Client: The target is a response regulatory domain-containing protein from the Cyanobacteriota/Melainabacteria group.

Target sequence: MAKKILIIEDYPATSKMIADILELEGFEAVIEPDGITGLKKAAEEKPDLILLDIMLPGMDGLEVCTALKTDPRTKTIPIIILSVKASNEEIKAGLDCGAEDYITKPFEPLQLIEAVKKYLI

Starting antibody Fv: VH: EVKLVESGPELKKPGETVKISCKASGFTSTDYNVNWVKQAPGKGLKWMGWIYVKTGKLTYADDFKGRFAFSLETSASTAYLQINNLKNEDTATYFCARKELGSPSSEYWGQGTTLTVSS VL: DIVMTQAPATLSVTPGDRVSLSCRASQSIGIVVYWYQQKSHESPRLLLKYNSTLDSGIPSRFSGSGSGSDFTLTINSVEPEDVGMYYCQNGSGDVRTFGGGTKLEIK

Co-folded model of the target and the binder:
Amino acid sequence: MAKKILIIEDYPATSKMIADILELEGFEAVIEPDGITGLKKAAEEKPDLILLDIMLPGMDGLEVCTALKTDPRTKTIPIIILSVKASNEEIKAGLDCGAEDYITKPFEPLQLIEAVKKYLI
Amino acid sequence: EVKLVESGPELKKPGETVKISCKASGFTSTDYNVNWVKQAPGKGLKWMGWIYVKTGKLTYADDFKGRFAFSLETSASTAYLQINNLKNEDTATYFCARKELGSPSSEYWGQGTTLTVSS
Amino acid sequence: DIVMTQAPATLSVTPGDRVSLSCRASQSIGIVVYWYQQKSHESPRLLLKYNSTLDSGIPSRFSGSGSGSDFTLTINSVEPEDVGMYYCQNGSGDVRTFGGGTKLEIK
């Protein structure tokens, strides 16, 4: 049975590219374009892993990560943050919200695949 | 020094229009939301909505759908709140507030703009 | 919209007192709650984010607790400069409603 990965990303070209990379590796990809629909979908679909873009308008990705990690329905789902934000303080804030890993954009497809496989058990 | 500076006090009559500005200085990013907050005299804070500076995507709270419009002038690092067809109940202090996205930074508040609407 | 209800409306305390301010959401919002202080004639100041995380520069006498729909701001030992209004804000969802506020004053 294919592992299900939820992608929370508001930029369609990026979410499509990520989904294509994952599907070629045999994963099932689900795309949500904003944080609020992403929260609902995480609870409904119970994915095996979440790829979360921090740079979401409205409810930002740190708020989304915090909400996911404090909701009993979703708190055990591994979260990898994807972000153009690369300072040590920004990376720390993402990890302090409970994300398992932080990948800065731009990234190589292999980097993404290896990170995803690391946190799928 | 980073700060938000709002335009000065306004005295208006019912039926008129006002445009309140919120100028950001010292910031290097366009990845933030601008929130607008109303505080009527002697009352609490009321969230009016927000606008995402990078894209212009916005949300109004239900009580502020209609006569209220948020806009941006990104070349001047300025957000605007426009209130059309002013009513006496629009008398309040209006705050702008900025939160950087994906950052541990504190949010920043303007000093508030006092609007008085009276006949 | 989610309603945020704060109690009490006013607290009159002596410096050094431990005080607790209540905030209740009309439905569960996890821990995505913010606490603000507003002193007389000033802009609001963020105290706590995500219910219990102190914002930069906020004294450790401030703390937050609770989850779901019931939240508490605690000031472990009130100081005279703590006089002002305290607001909770829902951060979970499209609409970020404030509570009605609690006024803290010194006897």

Consultant: All structures and effects on binding here come from computation, not measurement.

Client: Numbering each chain sequentially, with target residues unprefixed, what do heavy-chain H:N33D and light-chain L:D55N and L:S92Y do? H:N33 hydrogen-bonds to the G58 backbone, L:D55 has no stable contact, and L:S92 grazes M59.

Consultant: This mutant is predicted to boost binding and becomes the parent sequence. H:D33 keeps the hydrogen bond, L:N55 stays uninvolved, and L:Y92 rests against L39, M59 and A67. Covering that hydrophobic patch with a ring plausibly helps, though no mutation is isolated.

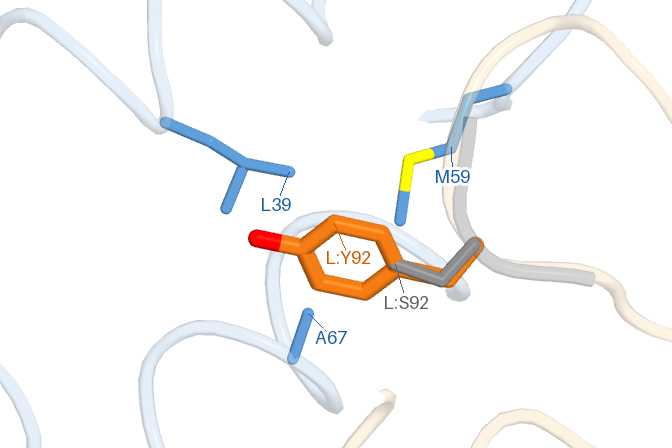
L:S92Y beside L39, M59 and A67, with the old side chain gray, the new one orange and target residues blue. Each close-up shows one of several predicted models, with close polar atoms joined by dashes; only those that persist from model to model count as bonds in the text.

Client: What about H:S103Y, L:G30S and L:I31Y? H:S103 brushes L62, L:G30 brushes T70, and L:I31 lies against T66 and T70.

Consultant: The result is a large predicted loss. No reliable binding pose emerges, so crowding by the tyrosines is only a guess.

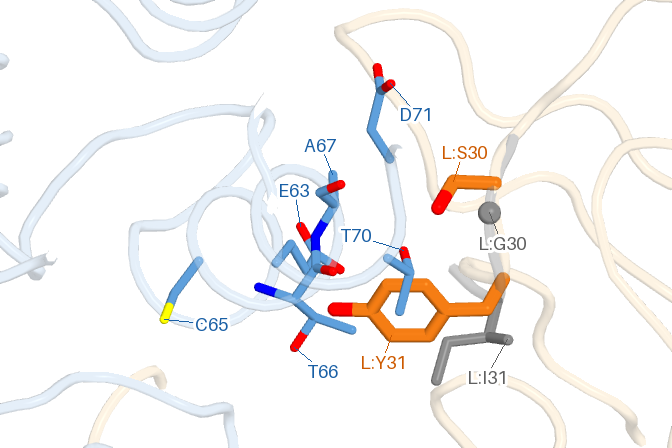
L:I31Y and L:G30S overlaid on the parent's pose near T66, A67 and T70.

Client: And H:D33Q, H:G102Y and L:G93V? H:D33 bonds to G58, the H:G102 backbone hydrogen-bonds to D60, and L:G93 skims I36 and M59.

Consultant: They are predicted to diminish binding sharply, leaving the pose uncertain. Replacing H:G102 might disturb the loop shape that presents its backbone to D60.

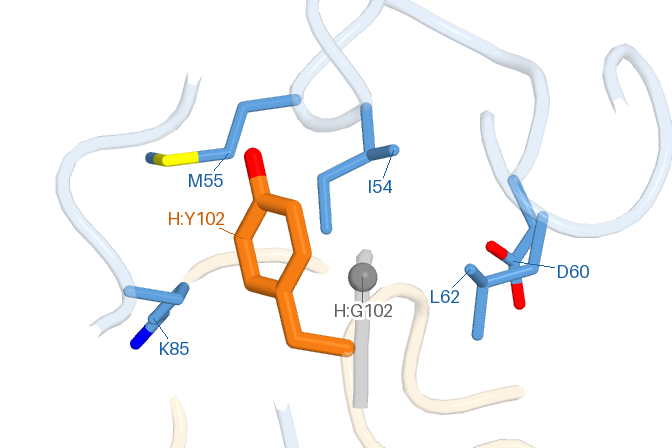
H:G102Y near M55, D60 and L62.

Client: How do L:G30A and L:D94Y fare? L:G30 is just within reach of T70, and L:D94 leans on I36.

Consultant: The pair is predicted to be very damaging. Without a dependable pose, there are no contacts to explain why.

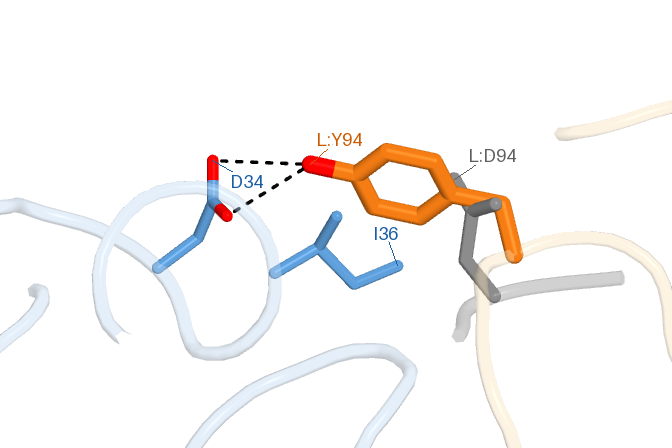
L:D94Y near D34 and I36.

Client: What of H:S29D, H:D33N and L:G93L? H:S29 grazes K85, H:D33 bonds to G58, and L:G93 skims I36 and M59.

Consultant: These are predicted to be tolerated, with no real gain, so the parent sequence stays. H:N33 retains the bond, suggesting that amide and acid both serve, while H:D29 and L:L93 make only glancing contacts. A new H:K57 salt bridge to D34 may offset lost packing on P57 and M59.

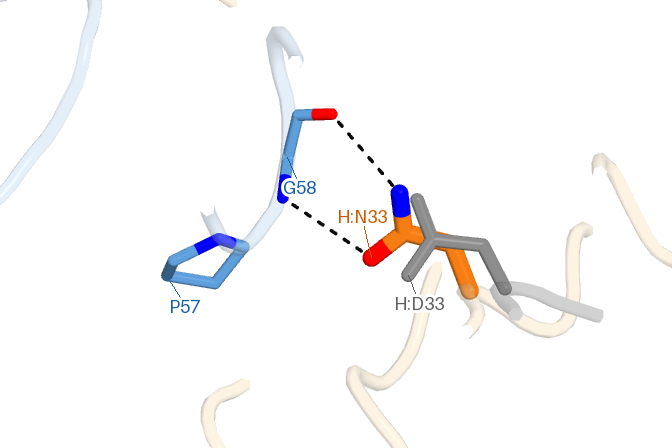
H:D33N beside P57 and G58.

Client: Suppose we make H:D31N, H:G102F and L:G91P? H:D31 sits against M55, H:G102 bonds to D60, and L:G91 brushes M59 and E63.

Consultant: A steep loss is predicted, with no trustworthy pose. An aromatic again replaces H:G102, but proline could also distort the light-chain loop.

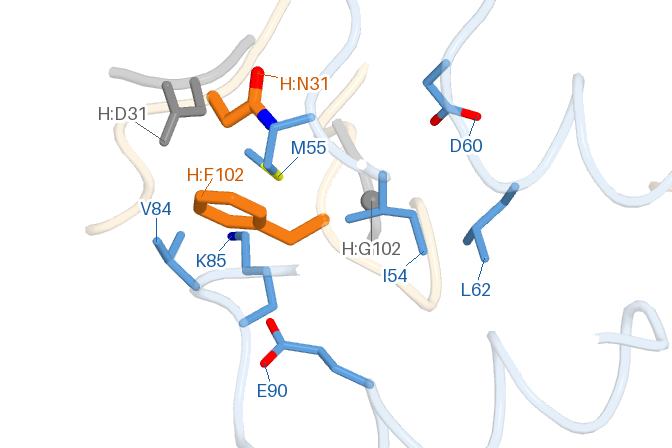
H:G102F and H:D31N overlaid on the parent's pose near M55, D60 and K85.

Client: What happens with L:G30A and L:I31K, where glycine grazes T70 and isoleucine lies against T66 and T70?

Consultant: Predicted binding is essentially unchanged, and neither is kept. L:A30 settles against A67 and T70 while L:K31 loosens its contact with both threonines, perhaps an even trade. This casts suspicion on L:D94Y in the earlier pair.

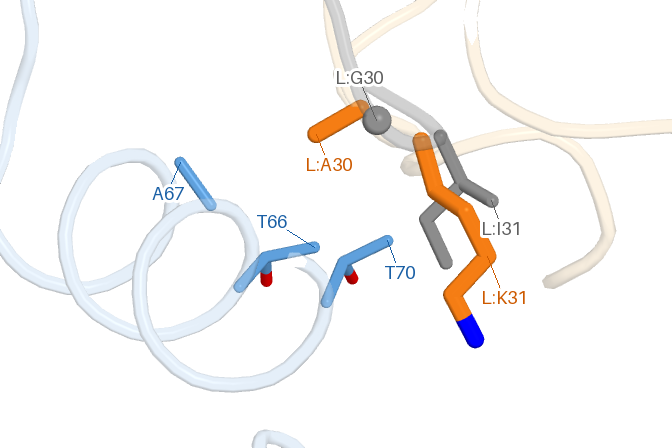
L:I31K and L:G30A beside T66, A67 and T70.

Client: And H:S106K with L:N51A? Neither old residue touches the target consistently.

Consultant: That gives a predicted gain, and both enter the parent sequence. Neither new residue makes steady contact, and H:E100 moves near the like-charged E90, so the contacts do not explain the improvement.

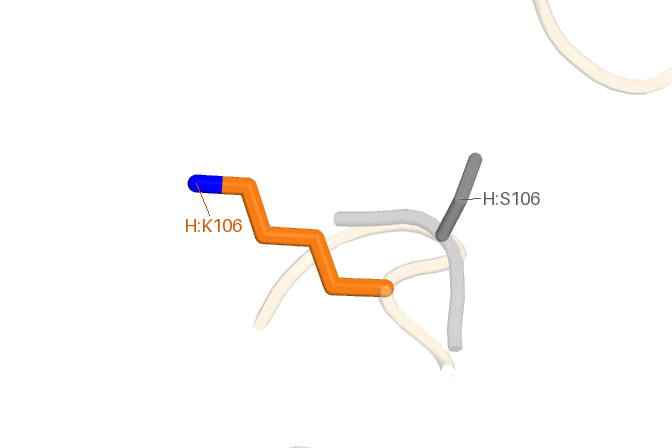
H:S106K, with no target residue close enough to draw.

Client: How about H:L101F, L:Y50F and L:R96M? H:L101 nestles against M55, P57 and D60, and L:Y50 against E63 and T66. L:R96 bonds to the G58 backbone and forms a salt bridge with E63.

Consultant: Together they are predicted to be severely damaging, and no clear pose remains. Methionine cannot reproduce arginine's polar interactions, which is one plausible cause.

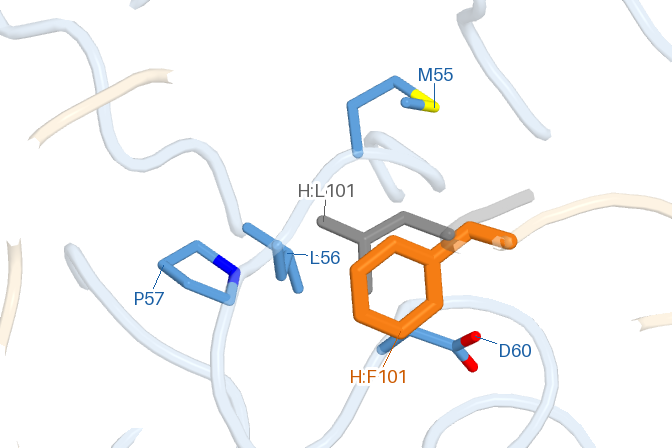
H:L101F overlaid on the parent's pose near M55, P57 and D60.

Client: What about H:K99Y, L:G91A and L:Y92R? H:K99 forms salt bridges with D60 and E63, L:G91 brushes M59 and E63, and L:Y92 covers I36, L39, M59 and A67.

Consultant: Predicted binding falls heavily, without a credible pose. The mutant removes a positive charge from an acidic patch and puts one on a hydrophobic patch, and either could hurt.

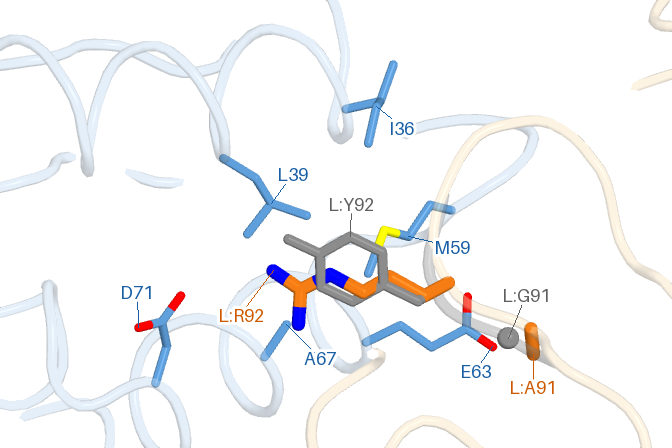
L:Y92R and L:G91A overlaid on the parent's pose near L39, M59, E63 and A67.

Client: And L:G30A, L:I31K and L:D94W? L:G30 grazes T70, L:I31 meets T66 and T70, and L:D94 now skims G58 and M59.

Consultant: This combination is predicted to be advantageous, and all three join the parent sequence. L:A30 and L:K31 behave as before, while L:W94 spreads across D34, I36, P57 and G58. H:D31 gains a salt bridge to K85, though H:D33 loses its G58 bond. Since the first two mutations were neutral on an earlier parent, tryptophan's broad face is the likeliest contributor.

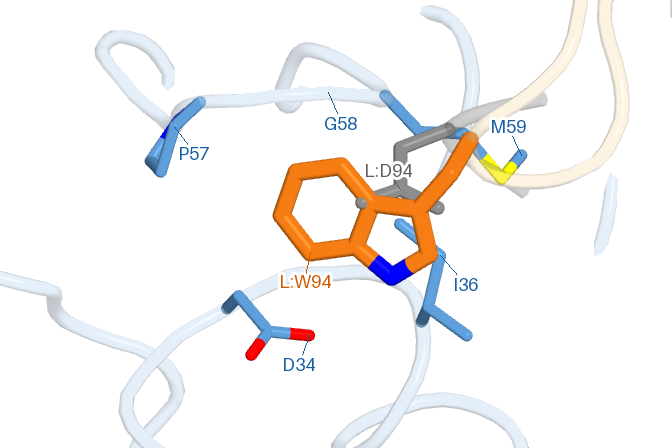
L:D94W beside D34, I36, P57, G58 and M59.

Client: What do H:D31N, H:S105D and L:W94Y do? H:D31 contacts M55 and pairs with K85, H:S105 has no stable contact, and L:W94 spans D34, I36, P57 and G58.

Consultant: The prediction is about neutral, so the parent sequence stands. H:N31 keeps M55 but loses the salt bridge, and H:D105 stays uninvolved. L:Y94 trades P57 and G58 for a hydrogen bond to D34, while H:L101 and H:S103 gain bonds to K85, perhaps compensating. Tyrosine at L:94 fits here, so the earlier loss probably depended on the surrounding sequence.

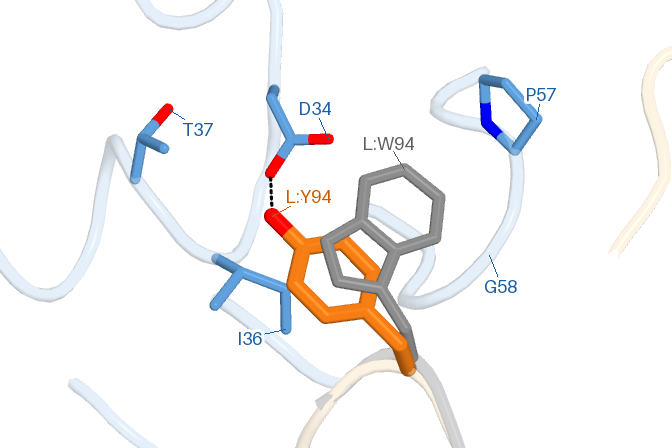
L:W94Y near D34, I36, P57 and G58.

Client: And H:D31W, L:G93S and L:R96Y? H:D31 engages M55 and K85, L:G93 skims I36 and M59, and L:R96 holds G58 and E63.

Consultant: A major predicted loss follows, with the pose unresolved. Removing the salt bridges may be responsible, especially that of L:R96, since H:D31N was tolerated in the previous mutant.

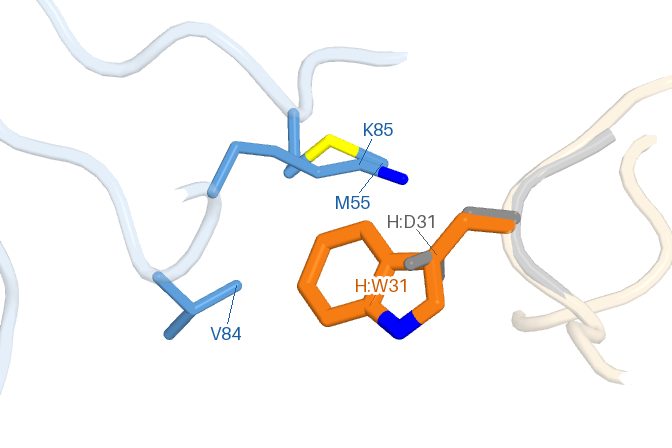
H:D31W overlaid on the parent's pose near M55, V84 and K85.

Client: What about L:Y50L and L:Y92R? L:Y50 rests on E63 and T66, and L:Y92 on L39 and A67.

Consultant: They are predicted to diminish binding greatly. L:L50 keeps only E63, L:R92 shifts to M59 and approaches the like-charged R73, and the H:D31 salt bridge disappears. Lost ring packing and charge repulsion probably both contribute.

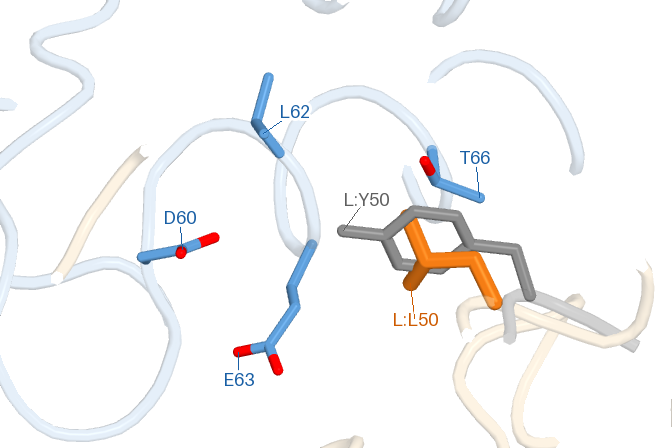
L:Y50L near D60, L62, E63 and T66.

Client: How do L:V32L and L:Y50D compare? L:V32 fits against M59, E63 and A67, and L:Y50 against E63 and T66.

Consultant: There is a clear predicted loss. L:L32 contacts E63 and T66 instead, and L:D50 only grazes T66. H:D33 regains its G58 bond, but the H:D31 salt bridge and the L:W94 contact with P57 go. A short acid probably substitutes poorly for a ring beside the acidic E63.

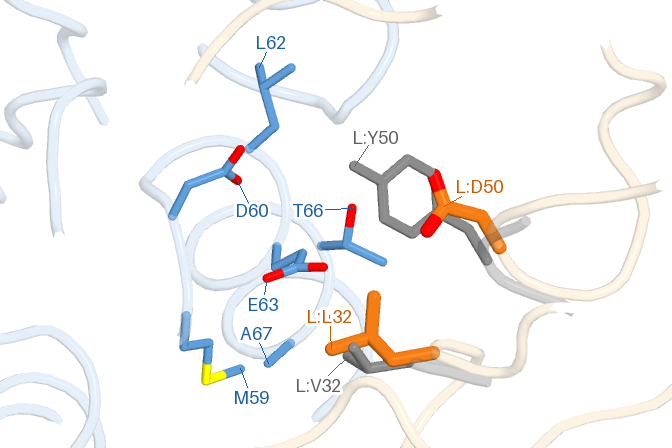
L:V32L and L:Y50D near M59, E63, T66 and A67.

Client: Which design comes out best, then?

Consultant: The one carrying H:N33D, H:S106K, L:G30A, L:I31K, L:N51A, L:D55N, L:S92Y and L:D94W. It shows a large predicted gain over the start, with a confidently modelled interface.

Its sequence is: VH: EVKLVESGPELKKPGETVKISCKASGFTSTDYDVNWVKQAPGKGLKWMGWIYVKTGKLTYADDFKGRFAFSLETSASTAYLQINNLKNEDTATYFCARKELGSPSKEYWGQGTTLTVSS VL: DIVMTQAPATLSVTPGDRVSLSCRASQSIAKVVYWYQQKSHESPRLLLKYASTLNSGIPSRFSGSGSGSDFTLTINSVEPEDVGMYYCQNGYGWVRTFGGGTKLEIK

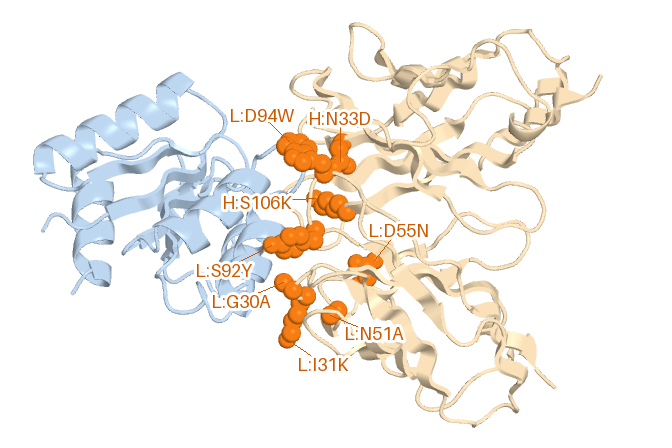
The final complex, with the target pale blue, the binder pale orange and side chains that differ from the start as orange spheres.

Client: What does this target want from a binder?

Consultant: The predictions favor a polar anchor surrounded by close packing. E63 takes a salt bridge from L:R96 and a hydrogen bond from L:Y34, while the H:G102 backbone bonds to D60. H:D31 and H:E100 supply acids for K85, though the first appears replaceable by asparagine.

Around these, the models favor aromatics: L:Y92 on L39 and A67, L:W94 over I36, P57 and G58, L:Y50 on E63 and T66, and H:W50 and H:Y52 along the L56–G58 loop. Aliphatic H:L101 covers M55, and the smaller L:V32 and L:A30 fit beside A67.

They argue against removing the positive charge at L:R96 or H:K99, arginine at L:92, aromatics at H:102, and replacing L:Y50 or L:G91. Each of those changes comes with other mutations, so the individual blame remains an inference.